The target was the bacterial S-adenosylmethionine decarboxylase proenzyme, the precursor of an enzyme of polyamine synthesis. Its site was a largely hydrophobic face of β-strands bordered by loops, and the starting design, a 67-residue minibinder, laid two helices across it.

Target sequence: MNGLGLHILMEFHECSIDILDKLDTLEETMNEAAMVAGATIIKSIFHQFAPQGVTGVVVIAESHLAIHTWPEHGYAAVDFFTCNAEMNYQMSYQLIAEALRSNKHSYKSIERGLITNSRKQLNEL

Starting binder sequence: SKEEIERNRKEYGAFLKEVIQAFQDNLDEILGSSEYGTPEELARAELSKESIEFYEAQLEALAAAAQ

A model of the two together, with the target as the first chain:
């Protein structure tokens, strides 16, 4: 493996505006997305902005998922970080797209942590 | 409104602190694991440290913006 993990950047456009502002629904969706990928959920932490918008993090053993919504734009950004490249993040992506009722969505993956000195940093803890 | 903006800043700061604590707890568990030292556990620890640094930077920026 050339890096420490993968970063999956998911874009969801033309979502249901009402769903993008419902913290409980979004938290449930993101926890389910983590579970279908095969992640072990440690904790989920979500925050409702005023007048609208939600941000949240699902901490998993393999790193985390994050979401931020802009109901005013019908848009949500989701990040899936994992040190396990074999996680089924594609299933998470499909589940989220369906739950948000997104009509226009895509994702892209990026390798993270291309660092040759990672062992030295850990030994200094 | 000004009051709404300040309330958002305070509540978002509390959210960031809770996220940072969750990553710190996960890092502590990784470092205390009998499996620590494998490539997978080293990668988990490093990603957790990077996440802590990322959210700490956001918290610091949020505090600076309130000044």
């Amino acid at each position: 493996m050339n890096g420490l993990g993968l970063h999956i950047l998911m874009e969801f456009h033309e979502c249901s505006i009402d769903i993008l502002d419902k913290l409980d629904t979004l938290e449930e969706t993101m926890n389910e997305a983590a579970m279908v990928a095969g992640a072990t959920i440690i904790k989920s932490i979500f925050h409702q902005f005023a007048p609208q918008g939600v941000t949240g993090v699902v901490v998993i053993a393999e790193s985390h998922l994050a979401i931020h919504t802009w109901p005013e734009h019908g848009y949500a950004a989701v990040d899936f970080f994992t040190c396990n490249a074999e996680m089924n993040y594609q299933m998470s992506y499909q589940l989220i797209a369906e739950a948000l009722r997104s009509n226009k969505h895509s994702y892209k993956s990026i390798e993270r942590g291309l660092i040759t000195n990672s062992r030295k940093q850990l030994n200094e803890l | 409104s000004k009051e709404e903006i300040e309330r958002n800043r305070k509540e978002y700061g509390a959210f960031l602190k809770e996220v940072i604590q969750a990553f710190q707890d996960n890092l502590d568990e990784i470092l205390g694991s009998s499996e620590y030292g494998t490539p997978e556990e080293l990668a988990r620890a490093e990603l957790s440290k990077e996440s802590i640094e990322f959210y700490e930077a956001q918290l610091e920026a949020l505090a600076a913006a309130a000044q």

Every structure and binding effect described here was computed, not measured. Each round made substitutions in the current lead, meaning the best binder so far.

## Round 1: K49→D + E50→M

In the binder's second helix, K49 had no steady partner, while E50 formed a salt bridge with target R112. Applied to the starting design, the pair was predicted to disfavor binding and was dropped.

D49 made no steady contact and M50 only grazed target R112, although binder L47 gained target F81. Trading a salt bridge for little packing may have hurt, as may the charge reversal at 49; this round could not separate them.

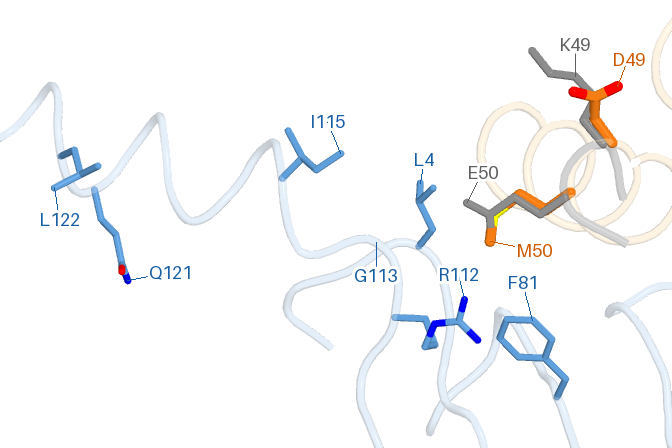
K49→D + E50→M near target L4, F81 and R112, with old side chains gray, new ones orange and target residues blue. In every panel, a dashed line is a polar contact in that particular model; the discussion ignores those that don't recur across predictions.

## Round 2: Y12→W + A22→L

In the first helix, Y12 rested on target F49 and T55, and A22 brushed target K43, I45 and V59. Once both substitutions were in the sequence, predicted affinity was far lower, and neither was kept.

W12 retained the tyrosine's partners and L22 packed against the alanine's, but binder N26 lost target I42. The added bulk may have disturbed how the helix sat.

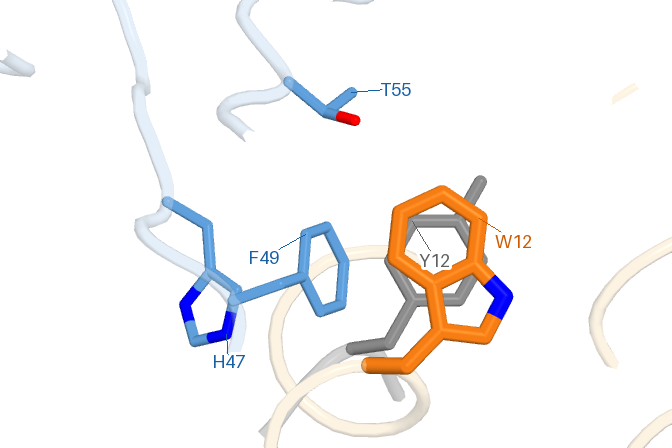
Y12→W beside target H47, F49 and T55.

## Round 3: R44→N + Y55→F

Binder R44 lay against target A61 and C83, hydrogen-bonding to the A61 backbone, while Y55 touched target V57. Under these substitutions, the modelled interface became neither clearly stronger nor weaker, so the current lead stood.

N44 scarcely reached the arginine's partners, and F55 touched target V57 and H64. Elsewhere, binder E11 gained a hydrogen bond to target H47, F15 replaced F23 against target V57, and E46 left target L4. Gains and losses may have cancelled.

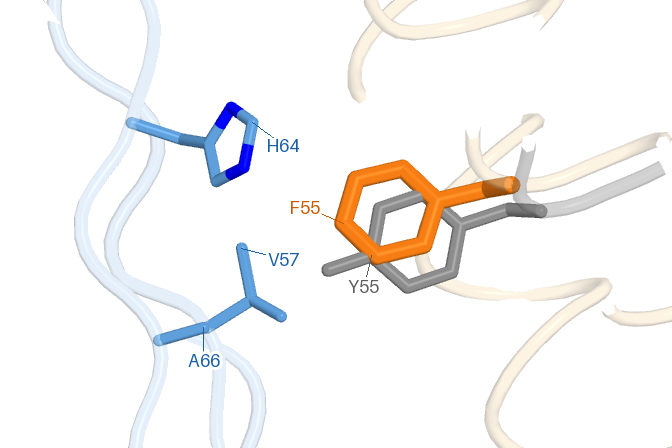
Y55→F beside target V57, H64 and A66.

## Round 4: N26→S + G37→D

Binder N26 leaned on target I42, while G37, in the binder's loop, had no steady contact. For this pair, computed binding was lower, and it was discarded.

The shorter serine hardly reached target I42, D37 found no partner, and binder E46 lost target L4. Either reduced reach at 26 or the loss of a flexible loop glycine could have been responsible.

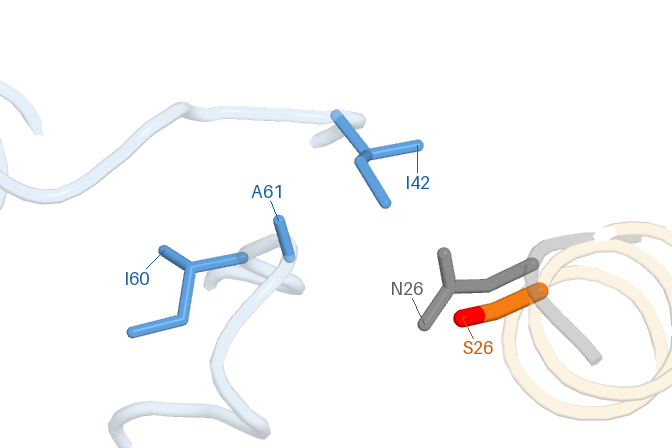
N26→S near target I42, I60 and A61.

## Round 5: E4→L + F54→D

Binder E4 sat against target A50, and F54 had no lasting contact. The predicted effect of the change was a tighter hold on the target, and both substitutions entered the current lead.

Binder L4 still touched target A50 and D54 had no steady partner, so the contacts did not explain the gain. Leucine may have suited the nonpolar alanine better, but neither substitution was tested alone.

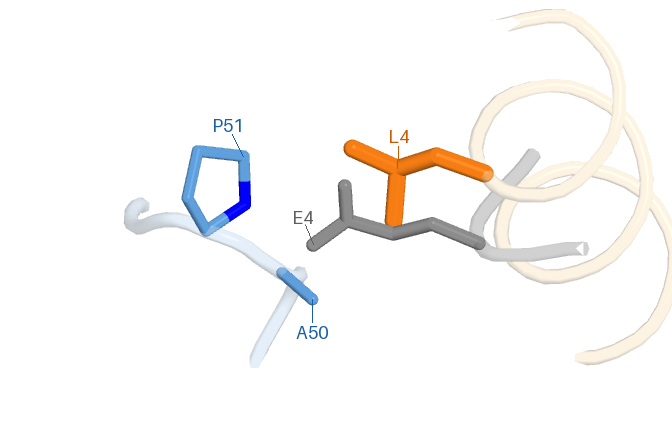
E4→L beside target A50 and P51.

## Round 6: E11→L + E46→R

Binder E11 lay against target H47, and E46 against target L4. As far as predicted binding went, the pair was highly detrimental and was left behind.

L11 only skimmed target H47 and F49, while R46 stayed on target L4. The histidine may have favored a polar partner, though reversing the charge at 46 could also have mattered.

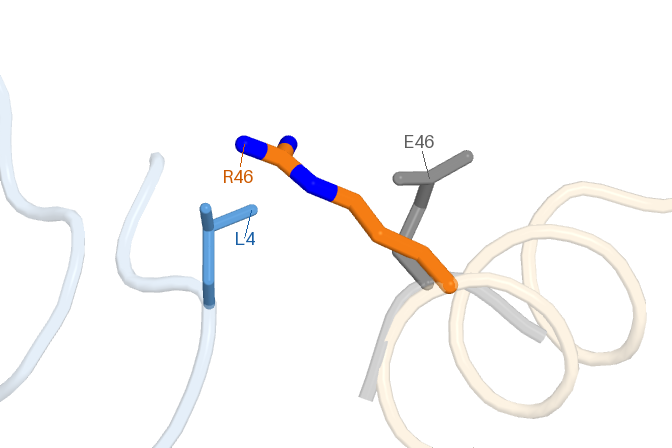
E46→R beside target L4.

## Round 7: L4→E + E11→F

Binder L4 touched target A50, and E11 touched target H47. Applied to the current lead, these substitutions strongly disfavored modelled binding and were rejected.

The restored E4 made only glancing contact with target A50 and P51, while F11 packed against target H47. Poorer packing at 4 and the loss of a polar group at 11 plausibly both contributed.

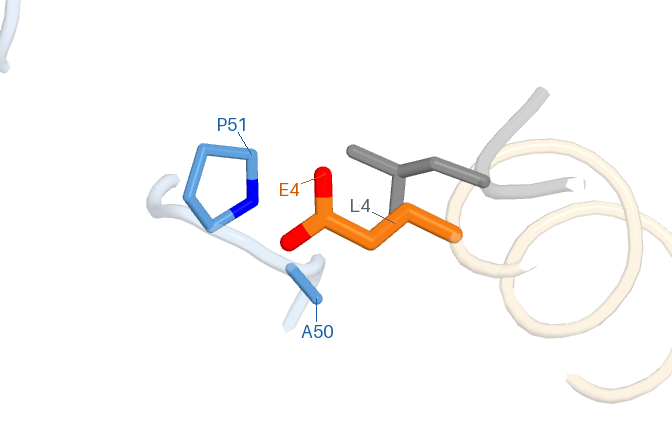
L4→E near target A50 and P51.

## Round 8: L47→Y

Binder L47 nestled against target L4, S63 and C83. With tyrosine in its place, expected affinity was essentially unchanged, and leucine stayed.

Y47 exchanged target L4 for T82 while keeping the other partners, and binder A43 reached target C83. This patch apparently accommodated a ring without rewarding it.

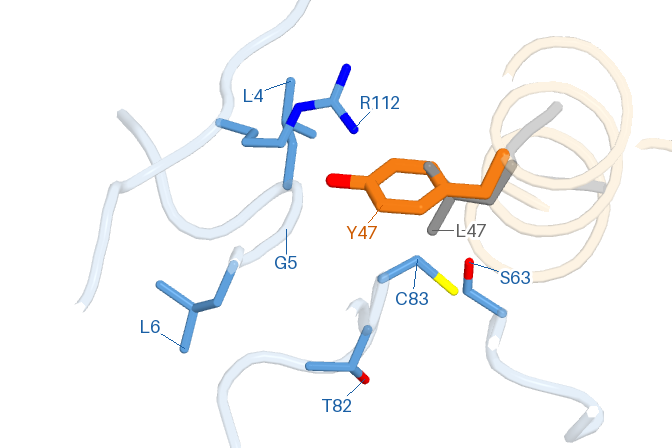
L47→Y among target L4, S63, T82 and C83.

## Round 9: N8→L + N26→L

Binder N8 touched target F49 and hydrogen-bonded to the backbone of target A50, while N26 met target I42. Under the two leucines, the predicted interface became weaker, and neither was retained.

L8 only grazed target F49 and A50, as L26 did target V59 and I60. Binder L4, Y12 and F15 also lost target A50, T55 and F46, respectively. A leucine side chain cannot hydrogen-bond, so the losses suggested that N8 had helped position the helix.

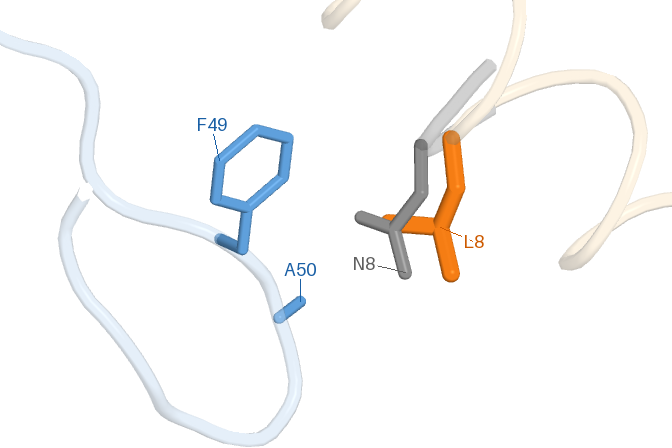
N8→L beside target F49 and A50.

## Round 10: E11→F + S51→A

Binder E11 rested on target H47, and S51 lightly touched target S63 and H64. For this pair, predicted binding was lower, leaving the current lead in place.

F11 kept contact with target H47, and A51 brushed only target H64. Every replacement of E11 so far had accompanied a setback, hinting that nonpolar packing could not stand in for its carboxylate, though none had been made alone.

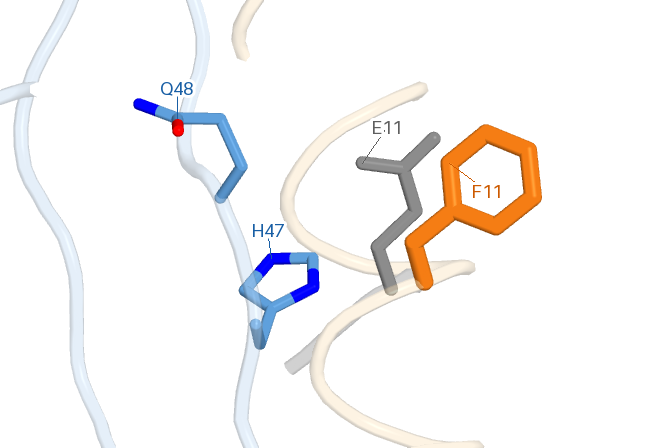
E11→F beside target H47 and Q48.

## Round 11: E18→R + Y55→D

Binder E18 lay on target I45, while Y55 covered target V57 and H64. The change left a far looser computed hold on the target and was dropped.

The variant could not be placed reliably on the target, so its contacts were unknown. One plausible cause was replacing an aromatic ring with a charge beside the nonpolar target V57, since shielding a charge from water is costly.

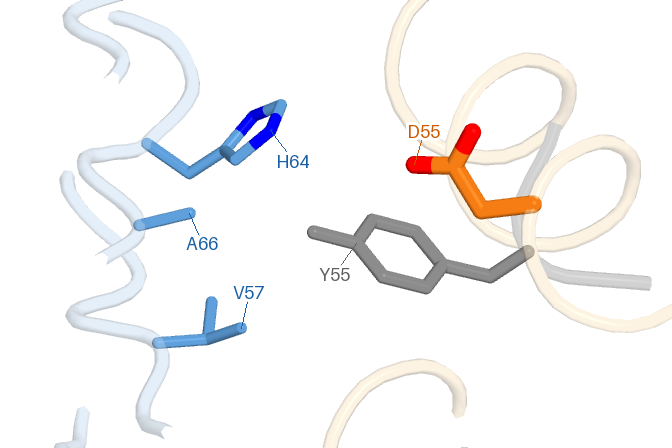
Y55→D near target V57, H64 and A66, with the variant laid onto the earlier design's pose.

## Round 12: E18→K

Binder E18, resting against target I45, was now replaced alone. In terms of predicted binding, the substitution was about neutral and was not adopted.

K18 also lay on target I45, probably through its hydrocarbon stem. This tolerance of a positive charge pointed to Y55→D as the likelier problem in round 11, although lysine is an imperfect stand-in for arginine.

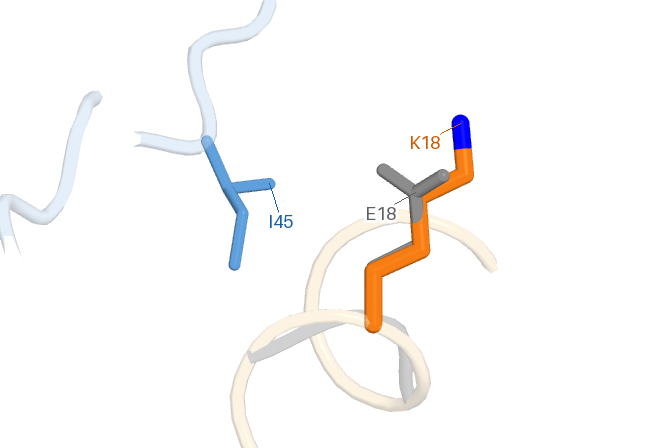
E18→K beside target I45.

## Round 13: F23→A

The ring of binder F23 pressed against target V59 and H64. Applied to the current lead, alanine was predicted to disfavor binding, so phenylalanine remained.

A23 scarcely reached target V59. Binder L47 gained target T82 and S51 hydrogen-bonded to target H64, but these additions apparently could not make up for the missing ring.

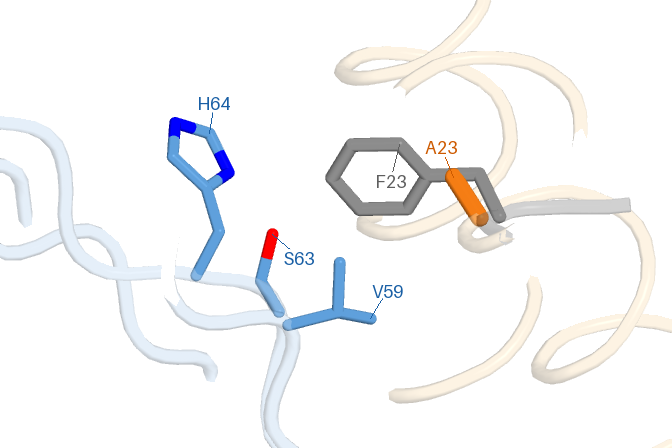
F23→A near target V59, S63 and H64.

## Round 14: L4→I

Binder L4 sat against target A50. Once isoleucine was in the sequence, computed affinity was about the same, and the current lead kept leucine.

I4 made the same contact, suggesting that this edge of the site did not distinguish between similar hydrophobic shapes.

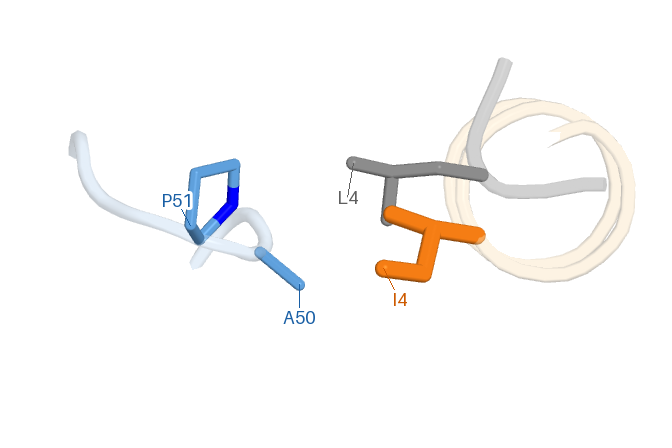
L4→I beside target A50 and P51.

## Round 15: E50→M

Binder E50 still formed its salt bridge with target R112. Under this single substitution, the modelled interface became stronger, and M50 joined the current lead.

Methionine packed against target L4, F81 and R112. Binder A43 also gained target C83, and L47 gained target G5 and F81. A flexible nonpolar chain seemed worth more here than the salt bridge. Round 1 had included K49→D and lacked E4→L + F54→D, so its different outcome probably reflected that context.

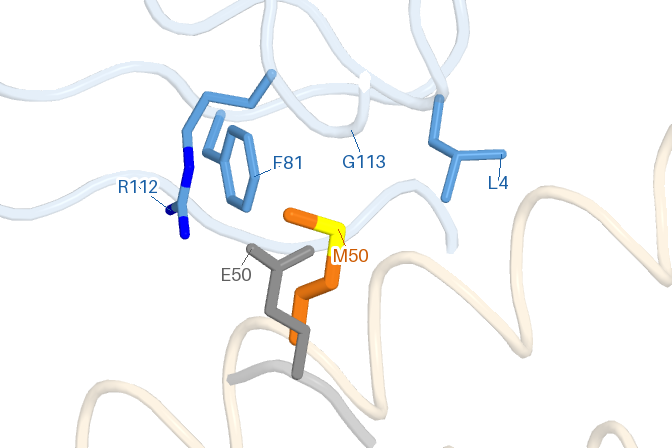
E50→M among target L4, F81, R112 and G113.

## Round 16: N26→H + S48→A

Binder N26 by now only skimmed target I42, V59, I60 and A61, while S48 had no steady partner. For this pair, predicted binding was higher, and both were carried forward.

H26 packed against target I42 and A61 and hydrogen-bonded to the A61 backbone, whereas A48 made no steady contact. Histidine's combination of a ring and polar nitrogens offered a likely reason, but alanine might also have helped by stabilizing the helix.

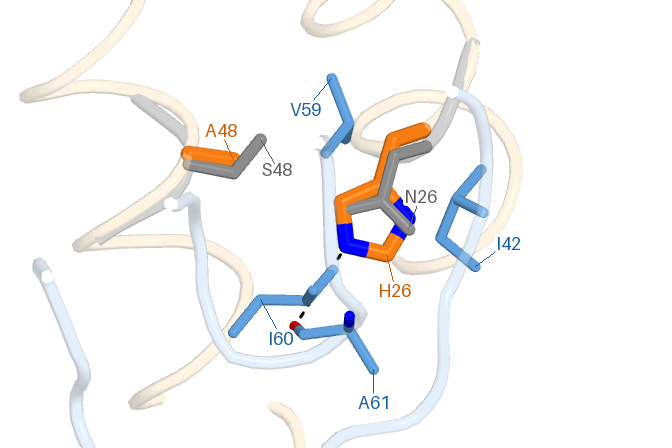
N26→H + S48→A with target I42, V59, I60 and A61.

## Round 17: Y12→E + H26→F

Binder Y12 touched target F49, T55 and H68, while H26 met target I42 and A61 and bonded to the latter's backbone. As far as modelled binding went, the pair was severely detrimental and was discarded.

E12 retained only target F49, and F26 kept the packing without the hydrogen bond. Binder N8 lost target F49, although Y55 gained a hydrogen bond to target H64. The lost ring at 12, the lost bond at 26, or both could have caused the drop.

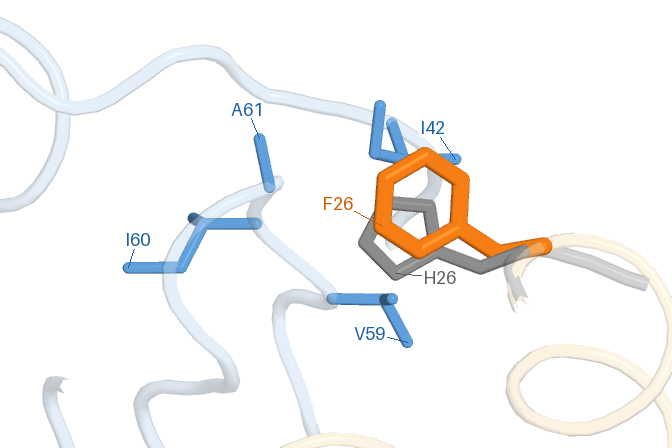
H26→F near target I42, V59, I60 and A61.

## Round 18: E18→D

Binder E18 still leaned on target I45. Applied to the current lead, aspartate was roughly binding-neutral in the prediction and was not taken up.

The shorter D18 preserved that contact. Together with round 12, this suggested that neither length nor charge mattered much here.

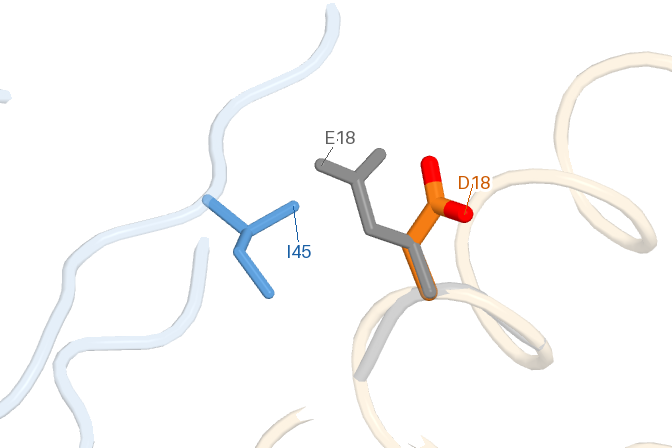
E18→D beside target I45.

## Round 19: F23→H + Y55→F

Binder F23 contacted target V59, S63 and H64, and Y55 contacted target V57 and H64. With both substitutions in the sequence, expected affinity was little changed, and the current lead stood.

H23 kept target V59 and H64, while F55 kept the tyrosine's partners. Both positions appeared to accept a different ring, and the tyrosine hydroxyl again seemed dispensable.

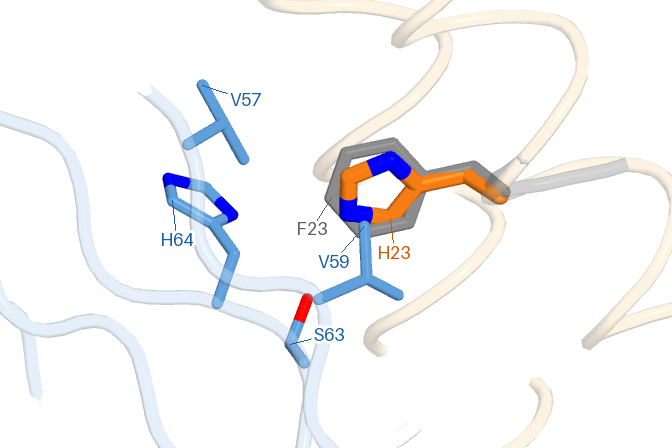
F23→H among target V57, V59, S63 and H64.

## The final design and its lessons

The best design came from round 16 and carried E4→L + N26→H + S48→A + E50→M + F54→D. It was predicted to bind far better than the starting design, with a confidently modelled interface.

Final binder sequence: SKELIERNRKEYGAFLKEVIQAFQDHLDEILGSSEYGTPEELARAELAKMSIEDYEAQLEALAAAAQ

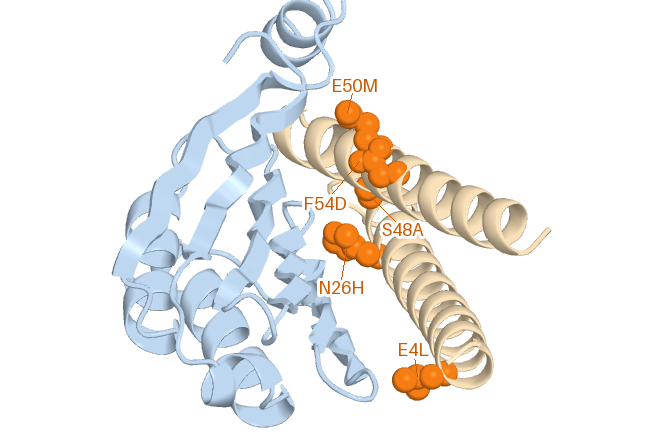
The whole final complex, with the target pale blue, the binder pale orange and the side chains that differ from the start as orange spheres.

Across the target's strands, the predictions favored aromatic and nonpolar cover: binder Y12 on target F49, T55 and H68, a ring at 23 on target V59 and H64, and another at 55 on target V57 and H64. Binder F15 and V19 covered target I45 and V57, though neither was varied.

Around that core, they favored side chains able to hydrogen-bond: binder N8 to the backbone of target A50, E11 to target H47, H26 to the backbone of target A61, and S51 to target S63 and H64. These preferences rested on paired substitutions and were less certain. Binder position 4 accepted leucine or isoleucine, and 18 accepted either charge.

On the second helix, the predictions favored leucine or tyrosine at 47 and methionine at 50, the latter against target L4, F81 and R112. In the final model, binder R44 and D54 also formed salt bridges with target E62 and R112, respectively, though their individual worth was not established.

The clearest thing to avoid was shrinking the binder's ring at 23 to alanine. From paired substitutions, the predictions also argued against acidic residues at 12 or 55, extra bulk at 12 and 22 together, and purely nonpolar side chains at 8, 11 or 26.